# A nanobody against MoaC, replacement by replacement

The target is the probable cyclic pyranopterin monophosphate synthase (MoaC) of *Pyrobaculum aerophilum*.

Target sequence: MIVDISKKPDVFRYARASANADVKKCNTAVAAKAATVASRYLPFLHPLPLSATAWCKDGKFYVEGIAHWQTGVEMDVLFGVLVGLLGSGAVKIENLRVEIKQKQTTPPIIENVNTSEAPITREGDLVASAYGRMKVVNLDIVKNPVEKGHPIYAAQTAAALNAKRLCELLGGPCPSVQHFKIEIITSDSVEVRTFIKARDITPAPEALFSAGVALLTIWDMIKKYEKDENGQYPYTYISELHLD

Starting nanobody sequence: EVQLVESGGGLVQPGGSLTLSCAASGFTFSEYDLAWYRQAPGKKRELVAGIYSGGSTLYMDSVKGRFTISRDNAKNSVYLQMNSLRAEDTAVYYCARDSGYDEYFDYWGQGTLVTVSS

Here is the predicted structure of the unmutated complex.
């Protein structure tokens, strides 16, 4: 279910997300673009007119966004960080998190900066596997239906669909997917493993993307229960996301 | 002014029962989701049970089958019936209201202490 927001007022919504990754050049153009279209990929997000800015500094990749709208922007900027890092050639991503989210009655001051691009390599094996782990406060909610649906089943579906869609965001040739498998388990955290076979070019970025989408879909579906009284996520984040 | 006032806490023996109440005021109660949270000493605040405005419920695995959340829209109240209490249920219990806009619990009561010991 996409939650009914028909009665919510427009206010200025701000969020900043970040992750650690070791990349040679940052693809901030892809990150900013991806954030603006995140609702096309994360199935329970409401569309909104997002302005987004991305940058990297000291081994961290950042996306921030604003909208004057009915819904918050934290999931959109998290998606922007994920796609931006994949567009930067990352094979290991750590601590993908919301640094801050805010709402206010006046426009926040942000600077829209110039974008940069980095080439995306498609060299590698035609079989790829990825692993991801997300820290959550409320593991039991992940195992049970919530208002939006069942978090695990929704994540499996979103990941499978998105395994074929990363190239829409990155450009260039798309792998011809021959097989996709996902496993989601709940231990002391939410763990995901994806496996992809492709005919023609490496699906390594797609393995990472589908794992990240699975975790972000779960996060979005349970976020009501993960936020503290100030609407922040002090304990919820994707701690690791990497190729096997 | 939004207010949530918990009551019904106390000392109870293991295996005993207790009913917590939360009286709400300052908002249209029937339109909001409500939840019970708890916080044991030295631990993070954790969800116990939730009830949607439509009446559907959810429970954490640790309390499923022992606790029942309910609401009475005519009395602007939410309840937590706690049965088969265990020592690990000892905590301050908080009533919380969904923001209605931003999908988080933005209003909290002062809490009521439940102590389960022999």
């Amino acid at each position: 279910m996409i939650v009914d927001i028909s009665k919510k007022p427009d206010v200025f919504r701000y969020a900043r997300a970040s992750a650690n990754a070791d990349v040679k050049k940052c693809n901030t153009a892809v990150a900013a673009k991806a954030a603006t279209v995140a609702s096309r990929y994360l199935p329970f997000l409401h569309p909104l007119p997002l302005s987004a800015t991305a940058w990297c500094k000291d081994g961290k990749f950042y996306v921030e966004g604003i909208a004057h709208w009915q819904t918050g922007v934290e999931m959109d900027v998290l998606f922007g960080v994920l796609v931006g890092l994949l567009g930067s050639g990352a094979v290991k991503i750590e601590n993908l998190r919301v640094e801050i989210k805010q709402k206010q009655t006046t426009p926040p001051i942000i600077e829209n900066v110039n974008t940069s691009e980095a080439p995306i390599t498609r060299e590698g094996d035609l079989v790829a596997s990825a692993y991801g782990r997300m820290k959550v406060v409320n593991l039991d909610i992940v195992k049970n239906p919530v208002e939006k649906g069942h978090p695990i089943y929704a994540a499996q579906t979103a990941a499978a669909l998105n395994a074929k869609r990363l190239c829409e965001l990155l450009g260039g040739p798309c792998p011809s997917v021959q097989h996709f498998k996902i496993e989601i388990i709940t231990s002391d955290s939410v763990e995901v493993r994806t496996f992809i076979k492709a005919r023609d070019i490496t699906p390594a970025p797609e393995a990472l993307f589908s794992a990240g989408v699975a975790l972000l879909t779960i996060w979005d579906m349970i976020k009501k229960y993960e936020k503290d009284e100030n609407g922040q996520y002090p304990y919820t984040y994707i701690s690791e996301l990497h190729l096997d | 002014e939004v207010q949530l006032v918990e009551s019904g806490g106390g000392l109870v023996q293991p295996g005993g029962s207790l009913t917590l109440s939360c009286a709400a005021s300052g908002f249209t109660f029937s339109e909001y989701d409500l939840a019970w949270y708890r916080q044991a000493p030295g631990k993070k605040r954790e969800l116990v049970a939730g009830i949607y405005s439509g009446g559907s419920t959810l429970y954490m695995d640790s309390v499923k089958g022992r606790f029942t959340i309910s609401r009475d829209n005519a009395k602007n109240s939410v309840y937590l019936q706690m049965n088969s209490l265990r020592a690990e249920d000892t905590a301050v219990y908080y009533c919380a209201r969904d923001s209605g806009y931003d999908e988080y619990f933005d209003y909290w009561g002062q809490g009521t202490l439940v102590t389960v010991s022999s």

Every structure and binding outcome described here comes from computation, not experiment.

## 1. G50A+G100P+E103Y

In the starting nanobody, our first template, Gly50 in CDR2 and Gly100 in CDR3 make no lasting contact. Glu103, also in CDR3, forms salt bridges with target Lys148 and Lys223. Should these replacements be made, predicted recognition deteriorates slightly, so the template stands.

Binder Tyr103 lies against both lysines but cannot pair with their charges, while Ala50 and Pro100 only graze the target. The lost salt bridges are a plausible cost, although this variant cannot separate the three replacements.

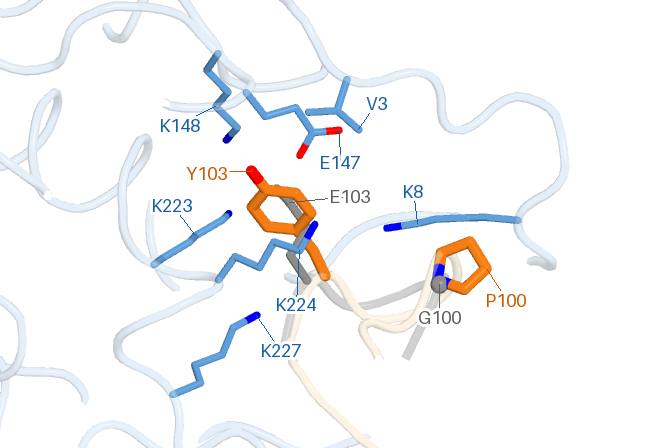
E103Y and G100P with target Lys8, Lys148, Lys223 and Lys224; old side chains are gray, new ones orange and target residues blue. The close-ups each come from a single predicted structure, whose polar contacts are dashed; the text counts only contacts that most of the models share.

## 2. E103D

This replacement shortens binder Glu103, the partner of target Lys148 and Lys223, by one methylene group. Our model estimates that binding is essentially unchanged, and the template keeps glutamate.

Binder Asp103 retains the bridge to Lys148, loses the one to Lys223 and gains a backbone hydrogen bond with target Lys224. The exchange appears even, suggesting that either acid suits this basic patch.

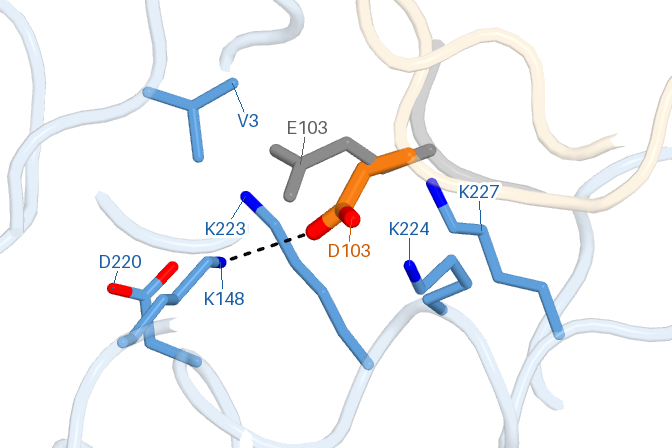
E103D among target Lys148, Lys223, Lys224 and Lys227.

## 3. G100P

Binder Gly100, which has no regular partner on the target, now changes alone. Introducing G100P is predicted to raise binding, and the variant becomes the template.

The proline merely brushes target Lys8 and Pro9. Its neighbor Tyr101 trades contacts with target Lys8 for a backbone hydrogen bond to Arg13 and packing against Lys103, while binder Asp102 loses its bridge to Arg13. Proline restricts the backbone, so the benefit probably comes from shaping CDR3.

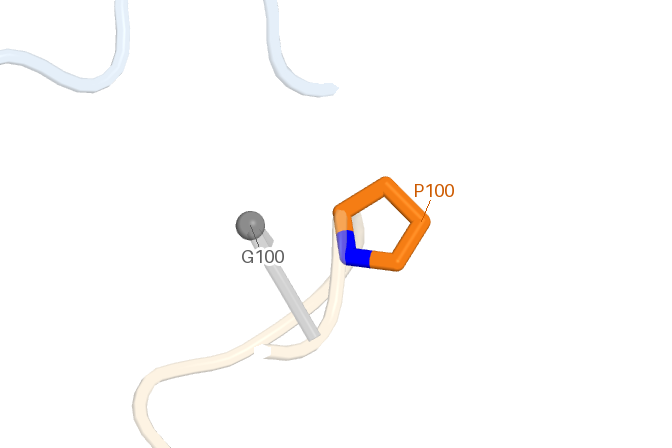
G100P, with no target residue near enough to be drawn.

## 4. Y104E

Binder Tyr104 in CDR3 hydrogen-bonds to target Lys103 and rests on a loop at Lys227, Glu229, Asn230 and Gly231. Should Y104E be made, recognition is expected to deteriorate, so tyrosine stays.

The glutamate forms salt bridges with target Lys101, Lys103 and Lys227 but leaves the rest of the loop, and binder Arg45 loses its bridge to target Glu229. Ion pairs must pay for shedding water, and these apparently fail to make up for the aromatic packing.

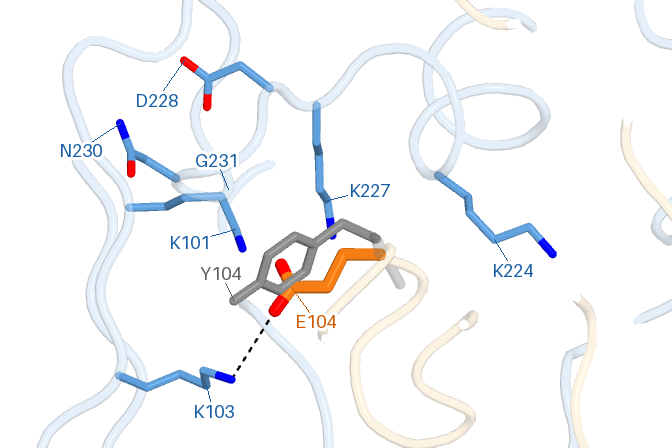
Y104E with target Lys101, Lys103, Lys227, Asn230 and Gly231.

## 5. G50A+S56R

Neither Gly50 nor Ser56 in the binder's CDR2 touches the target consistently. Our model estimates that G50A+S56R diminishes binding slightly, and the pair is set aside.

Binder Ala50 just reaches target Tyr225, and Arg56 skims target Val146 and Glu147 without forming a salt bridge. A flexible, charged side chain with no firm partner may be a small burden, but the contacts identify no clear cause.

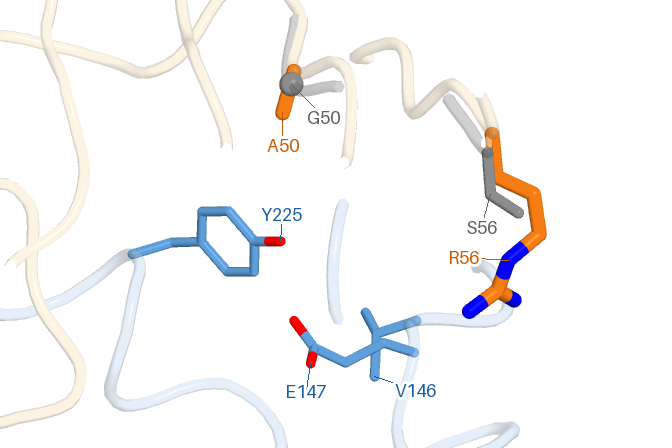
S56R and G50A with target Val146, Glu147 and Tyr225.

## 6. M60A

Met60, in the binder's framework, lies against target Asn138 and Asp140. Introducing M60A raises computed binding, and alanine enters the template.

Ala60 keeps only the Asp140 contact, and binder Asp61 loses its backbone hydrogen bond to that residue. Elsewhere, binder Tyr37 gains a hydrogen bond to the backbone of target Tyr225, while binder Lys44 and Leu58 meet target Val137 and Val146, respectively. In this template, the smaller side chain may let the framework settle differently.

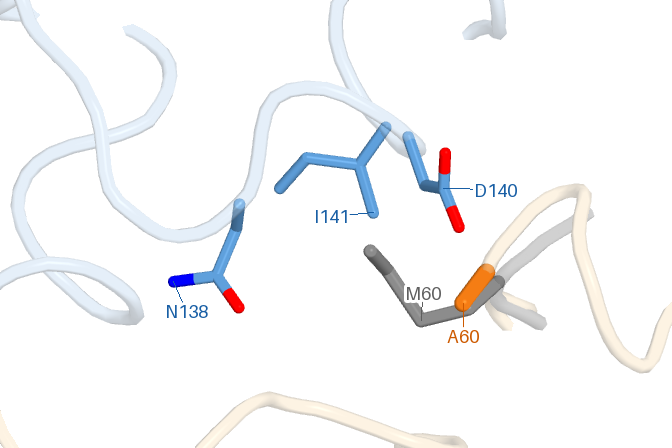
M60A beside target Asn138, Asp140 and Ile141.

## 7. Y32H+G50A+S56Y+A60M

Binder Tyr32 in CDR1, Gly50 and Ser56 have no persistent contacts, while Ala60 touches target Asp140. Should all four replacements be made, predicted recognition improves slightly. All pass into the template, restoring Met60.

Binder Tyr56 covers target Val146 and Glu147 and hydrogen-bonds to the backbone of Pro145. Binder Ala50 now meets target Tyr225, Met60 rests on target Asp140 and Ile141, and His32 remains out of contact. The broader CDR2 surface may explain the gain, but no single replacement can be credited.

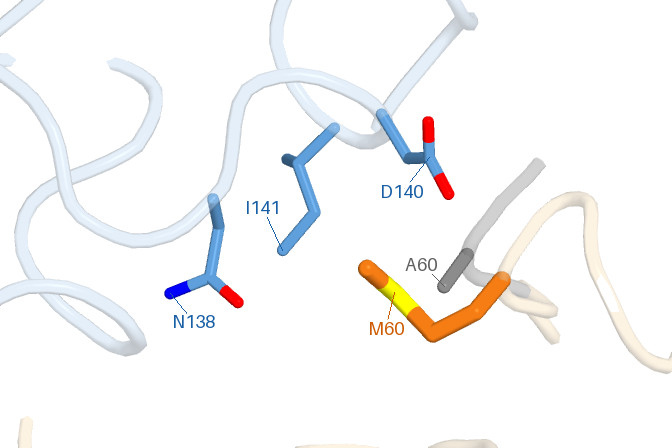
A60M beside target Asn138, Asp140 and Ile141.

## 8. Y56W+Y107S

Binder Tyr56 engages the target loop from Pro145 to Glu147, whereas Tyr107 in CDR3 has no stable partner. Our model estimates that Y56W+Y107S leaves binding about the same, and the template is retained.

Neither new residue holds a contact, and binder Tyr52 shifts its packing from target Lys224 to Tyr225. The contacts do not explain why losing the interactions of Tyr56 costs so little.

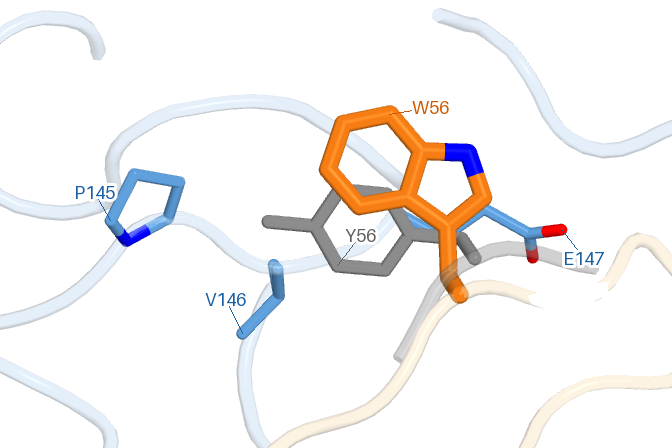
Y56W with target Pro145, Val146 and Glu147.

## 9. H32N+Y56W+Y107S

The same pair is now joined by a replacement of binder His32. Of the three old residues, only Tyr56 engages the target. Introducing this set lowers predicted binding, and none of it is kept.

Binder Trp56 here lies along target Pro145, Val146 and Glu147, while Asn32 and Ser107 find no partner. Comparison with variant 8 points to H32N. Its effect is presumably indirect, perhaps through neighboring Asp33, which now sits near the like charge of target Glu147.

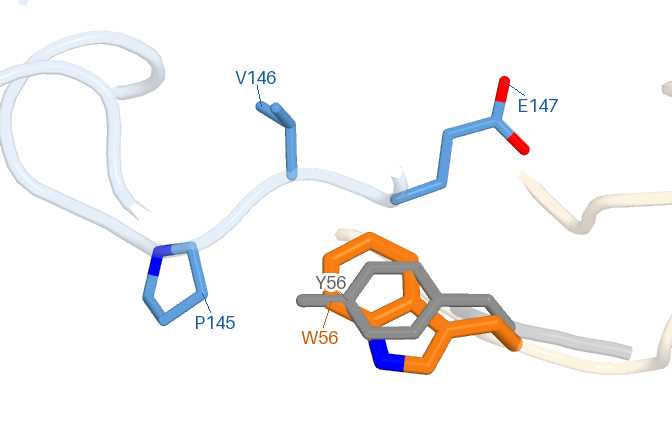
Y56W beside the target's Pro145, Val146 and Glu147.

## 10. Y52W+Y56W+Y107S

Binder Tyr52 in CDR2 touches target Glu147 and Lys224 and hydrogen-bonds to Tyr225. It changes together with the loop-bound Tyr56 and the unengaged Tyr107. Should these replacements be made, recognition is expected to continue largely unaltered, so the template stays.

Binder Trp52 contacts target Val146, Glu147 and Tyr225, hydrogen-bonding to the latter two, and Trp56 covers the loop. However, binder Asp33 and Asp98 cease packing against target Lys224. The gains and losses may cancel.

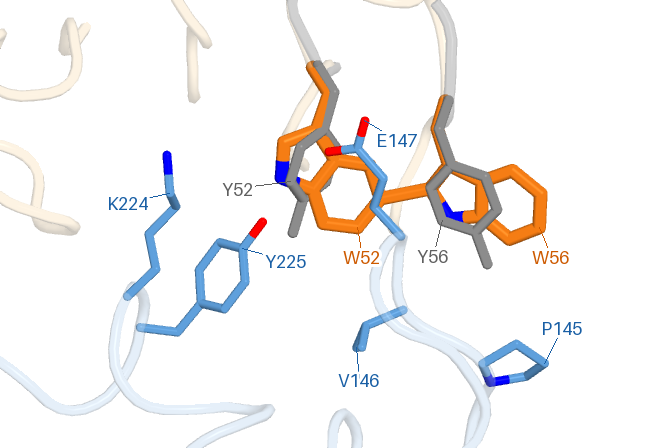
Y52W and Y56W with target Pro145, Val146, Glu147, Lys224 and Tyr225.

## 11. H32Y+Y107S

This variant restores tyrosine at binder position 32 and removes it at 107, two sites without sustained target contact. Our model estimates that it diminishes binding slightly, and His32 and Tyr107 remain.

Neither new side chain engages the target. Binder Tyr52 loses its packing against target Lys224 and binder Asp61 its hydrogen bond to target Asn144, but both losses also occur in variant 8 without penalty. A mild, indirect preference for histidine at 32 is possible.

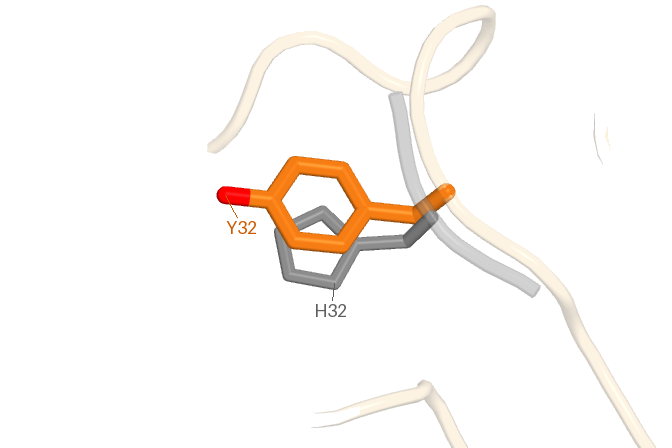
H32Y, with no target residue close enough to show.

## 12. G54S+Y56W

In the binder's CDR2, Gly54 has no lasting contact, while Tyr56 rests on target Val146 and Glu147 and bonds to the Pro145 backbone. Introducing G54S+Y56W is predicted to raise binding slightly, and both replacements join the template.

Binder Ser54 hydrogen-bonds to Glu147. Trp56 gives up the tyrosine's hydrogen bond but packs along all three loop residues. Since earlier variants containing Trp56 bring no gain, the serine is a plausible contributor, though it is not tested alone.

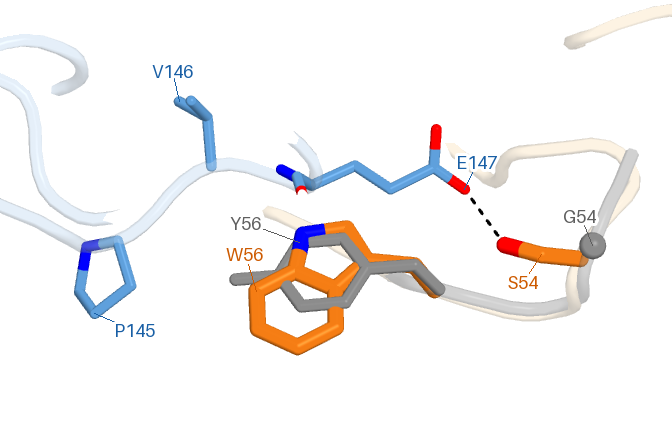
Y56W and G54S with target Pro145, Val146 and Glu147.

## 13. S54G+Y104W+Y107S

Binder Ser54 bonds to target Glu147, Tyr104 lies on the target loop from Lys227 to Gly231, and Tyr107 is unengaged. Should all three be replaced, modelled recognition deteriorates, so the template is unchanged.

Binder Trp104 keeps the loop contacts and adds target Asp228, but Gly54 lacks the serine's hydrogen bond. Binder Ala50 and Tyr52 also stop packing against target Tyr225, and Arg45 loses its bridge to target Glu229. The missing hydroxyl, the bulkier ring or both could be responsible.

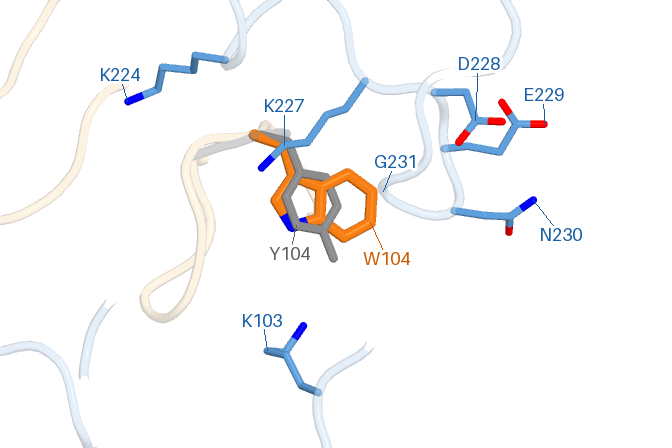
Y104W with target Lys227, Asp228, Glu229, Asn230 and Gly231.

## 14. W56M

Binder Trp56 spans target Pro145, Val146 and Glu147. Our model estimates that W56M diminishes binding slightly, and tryptophan is kept.

Methionine reaches Val146 and Glu147 but not Pro145. Among other shifts, binder Ser54 loses its hydrogen bond to Glu147, and binder Tyr52 its packing against target Tyr225. A broad, rigid ring probably supports this arrangement of CDR2 better than a flexible chain does.

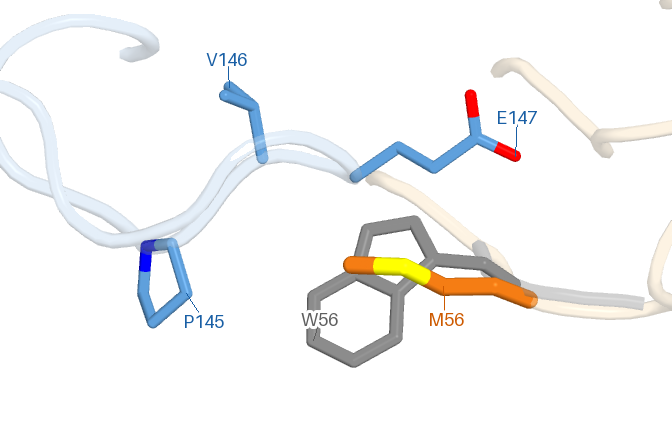
W56M beside target Pro145, Val146 and Glu147.

## 15. Y107S

Binder Tyr107, still without a target partner, is now replaced by itself. Introducing Y107S is expected to leave binding essentially intact, and the template keeps tyrosine.

Serine makes no contact either, and the only addition is binder Lys44 touching target Tyr235. The position appears tolerant, which suggests that the setbacks in variants 9, 11 and 13 arise from their other replacements.

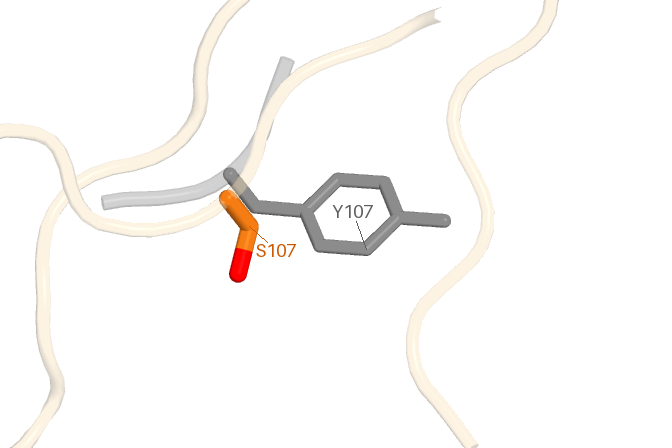
Y107S, with no target residue within drawing range.

## 16. D33E

Asp33 in the binder's CDR1 both packs against target Lys224 and forms a salt bridge with it. Should D33E be made, predicted recognition deteriorates, so aspartate stays.

The glutamate keeps the bridge but moves its packing to target Tyr225, to which it also hydrogen-bonds. Binder Ala50 and Tyr52 lose their packing against that ring, and Arg45 its bridge to target Glu229. The extra methylene seems to intrude on a site that CDR2 already fills.

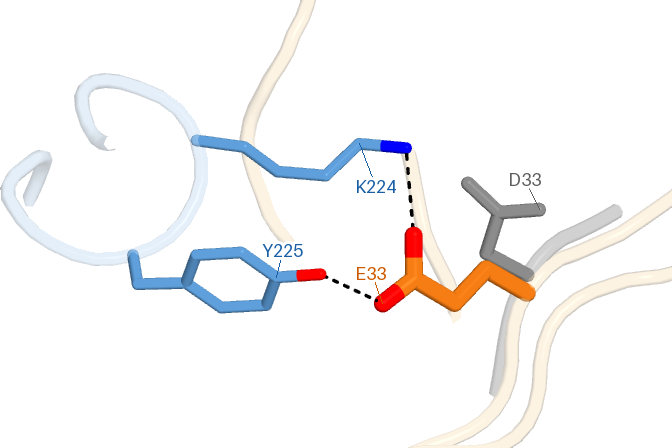
D33E with target Lys224 and Tyr225.

## The resulting design

Variant 12 is the best design overall, with a confidently modelled interface and far better predicted binding than the starting nanobody. It carries Y32H+G50A+G54S+S56W+G100P.

Final sequence: EVQLVESGGGLVQPGGSLTLSCAASGFTFSEHDLAWYRQAPGKKRELVAAIYSSGWTLYMDSVKGRFTISRDNAKNSVYLQMNSLRAEDTAVYYCARDSPYDEYFDYWGQGTLVTVSS

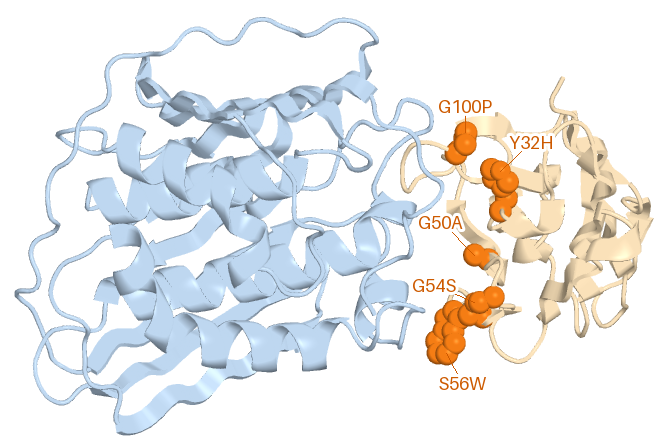
The final complex, with the target pale blue, the binder pale orange and side chains that differ from the start as orange spheres.

## What this target wants from a binder

The predictions favor acidic side chains facing the target's lysines. Binder Asp33 and Asp98 pair with target Lys224, and binder Glu103 with target Lys148 and Lys223. Position 103 accepts either acid, whereas position 33 prefers the shorter one. Binder Glu31, Asp102 and Arg45 add salt bridges, although none is varied here.

They also favor nonpolar packing. Binder Leu47, Ala50, Tyr52, Leu58 and Phe105 surround target Tyr225, and binder Tyr104 covers the target loop from Lys227 to Gly231. The target loop from Pro145 to Glu147 is best served by an aromatic ring at binder position 56 together with serine at 54.

Some preferences appear indirect: proline at binder position 100 and, less certainly, histidine at 32. Position 107 tolerates serine. At position 60, alanine wins the only isolated comparison, although methionine returns alongside other replacements.

The predictions argue against trading the ring at 104 for a charge, lengthening the acid at 33 and, more mildly, putting methionine in place of Trp56. A new salt bridge or hydrogen bond is no assurance of better predicted binding when existing packing is lost to make it.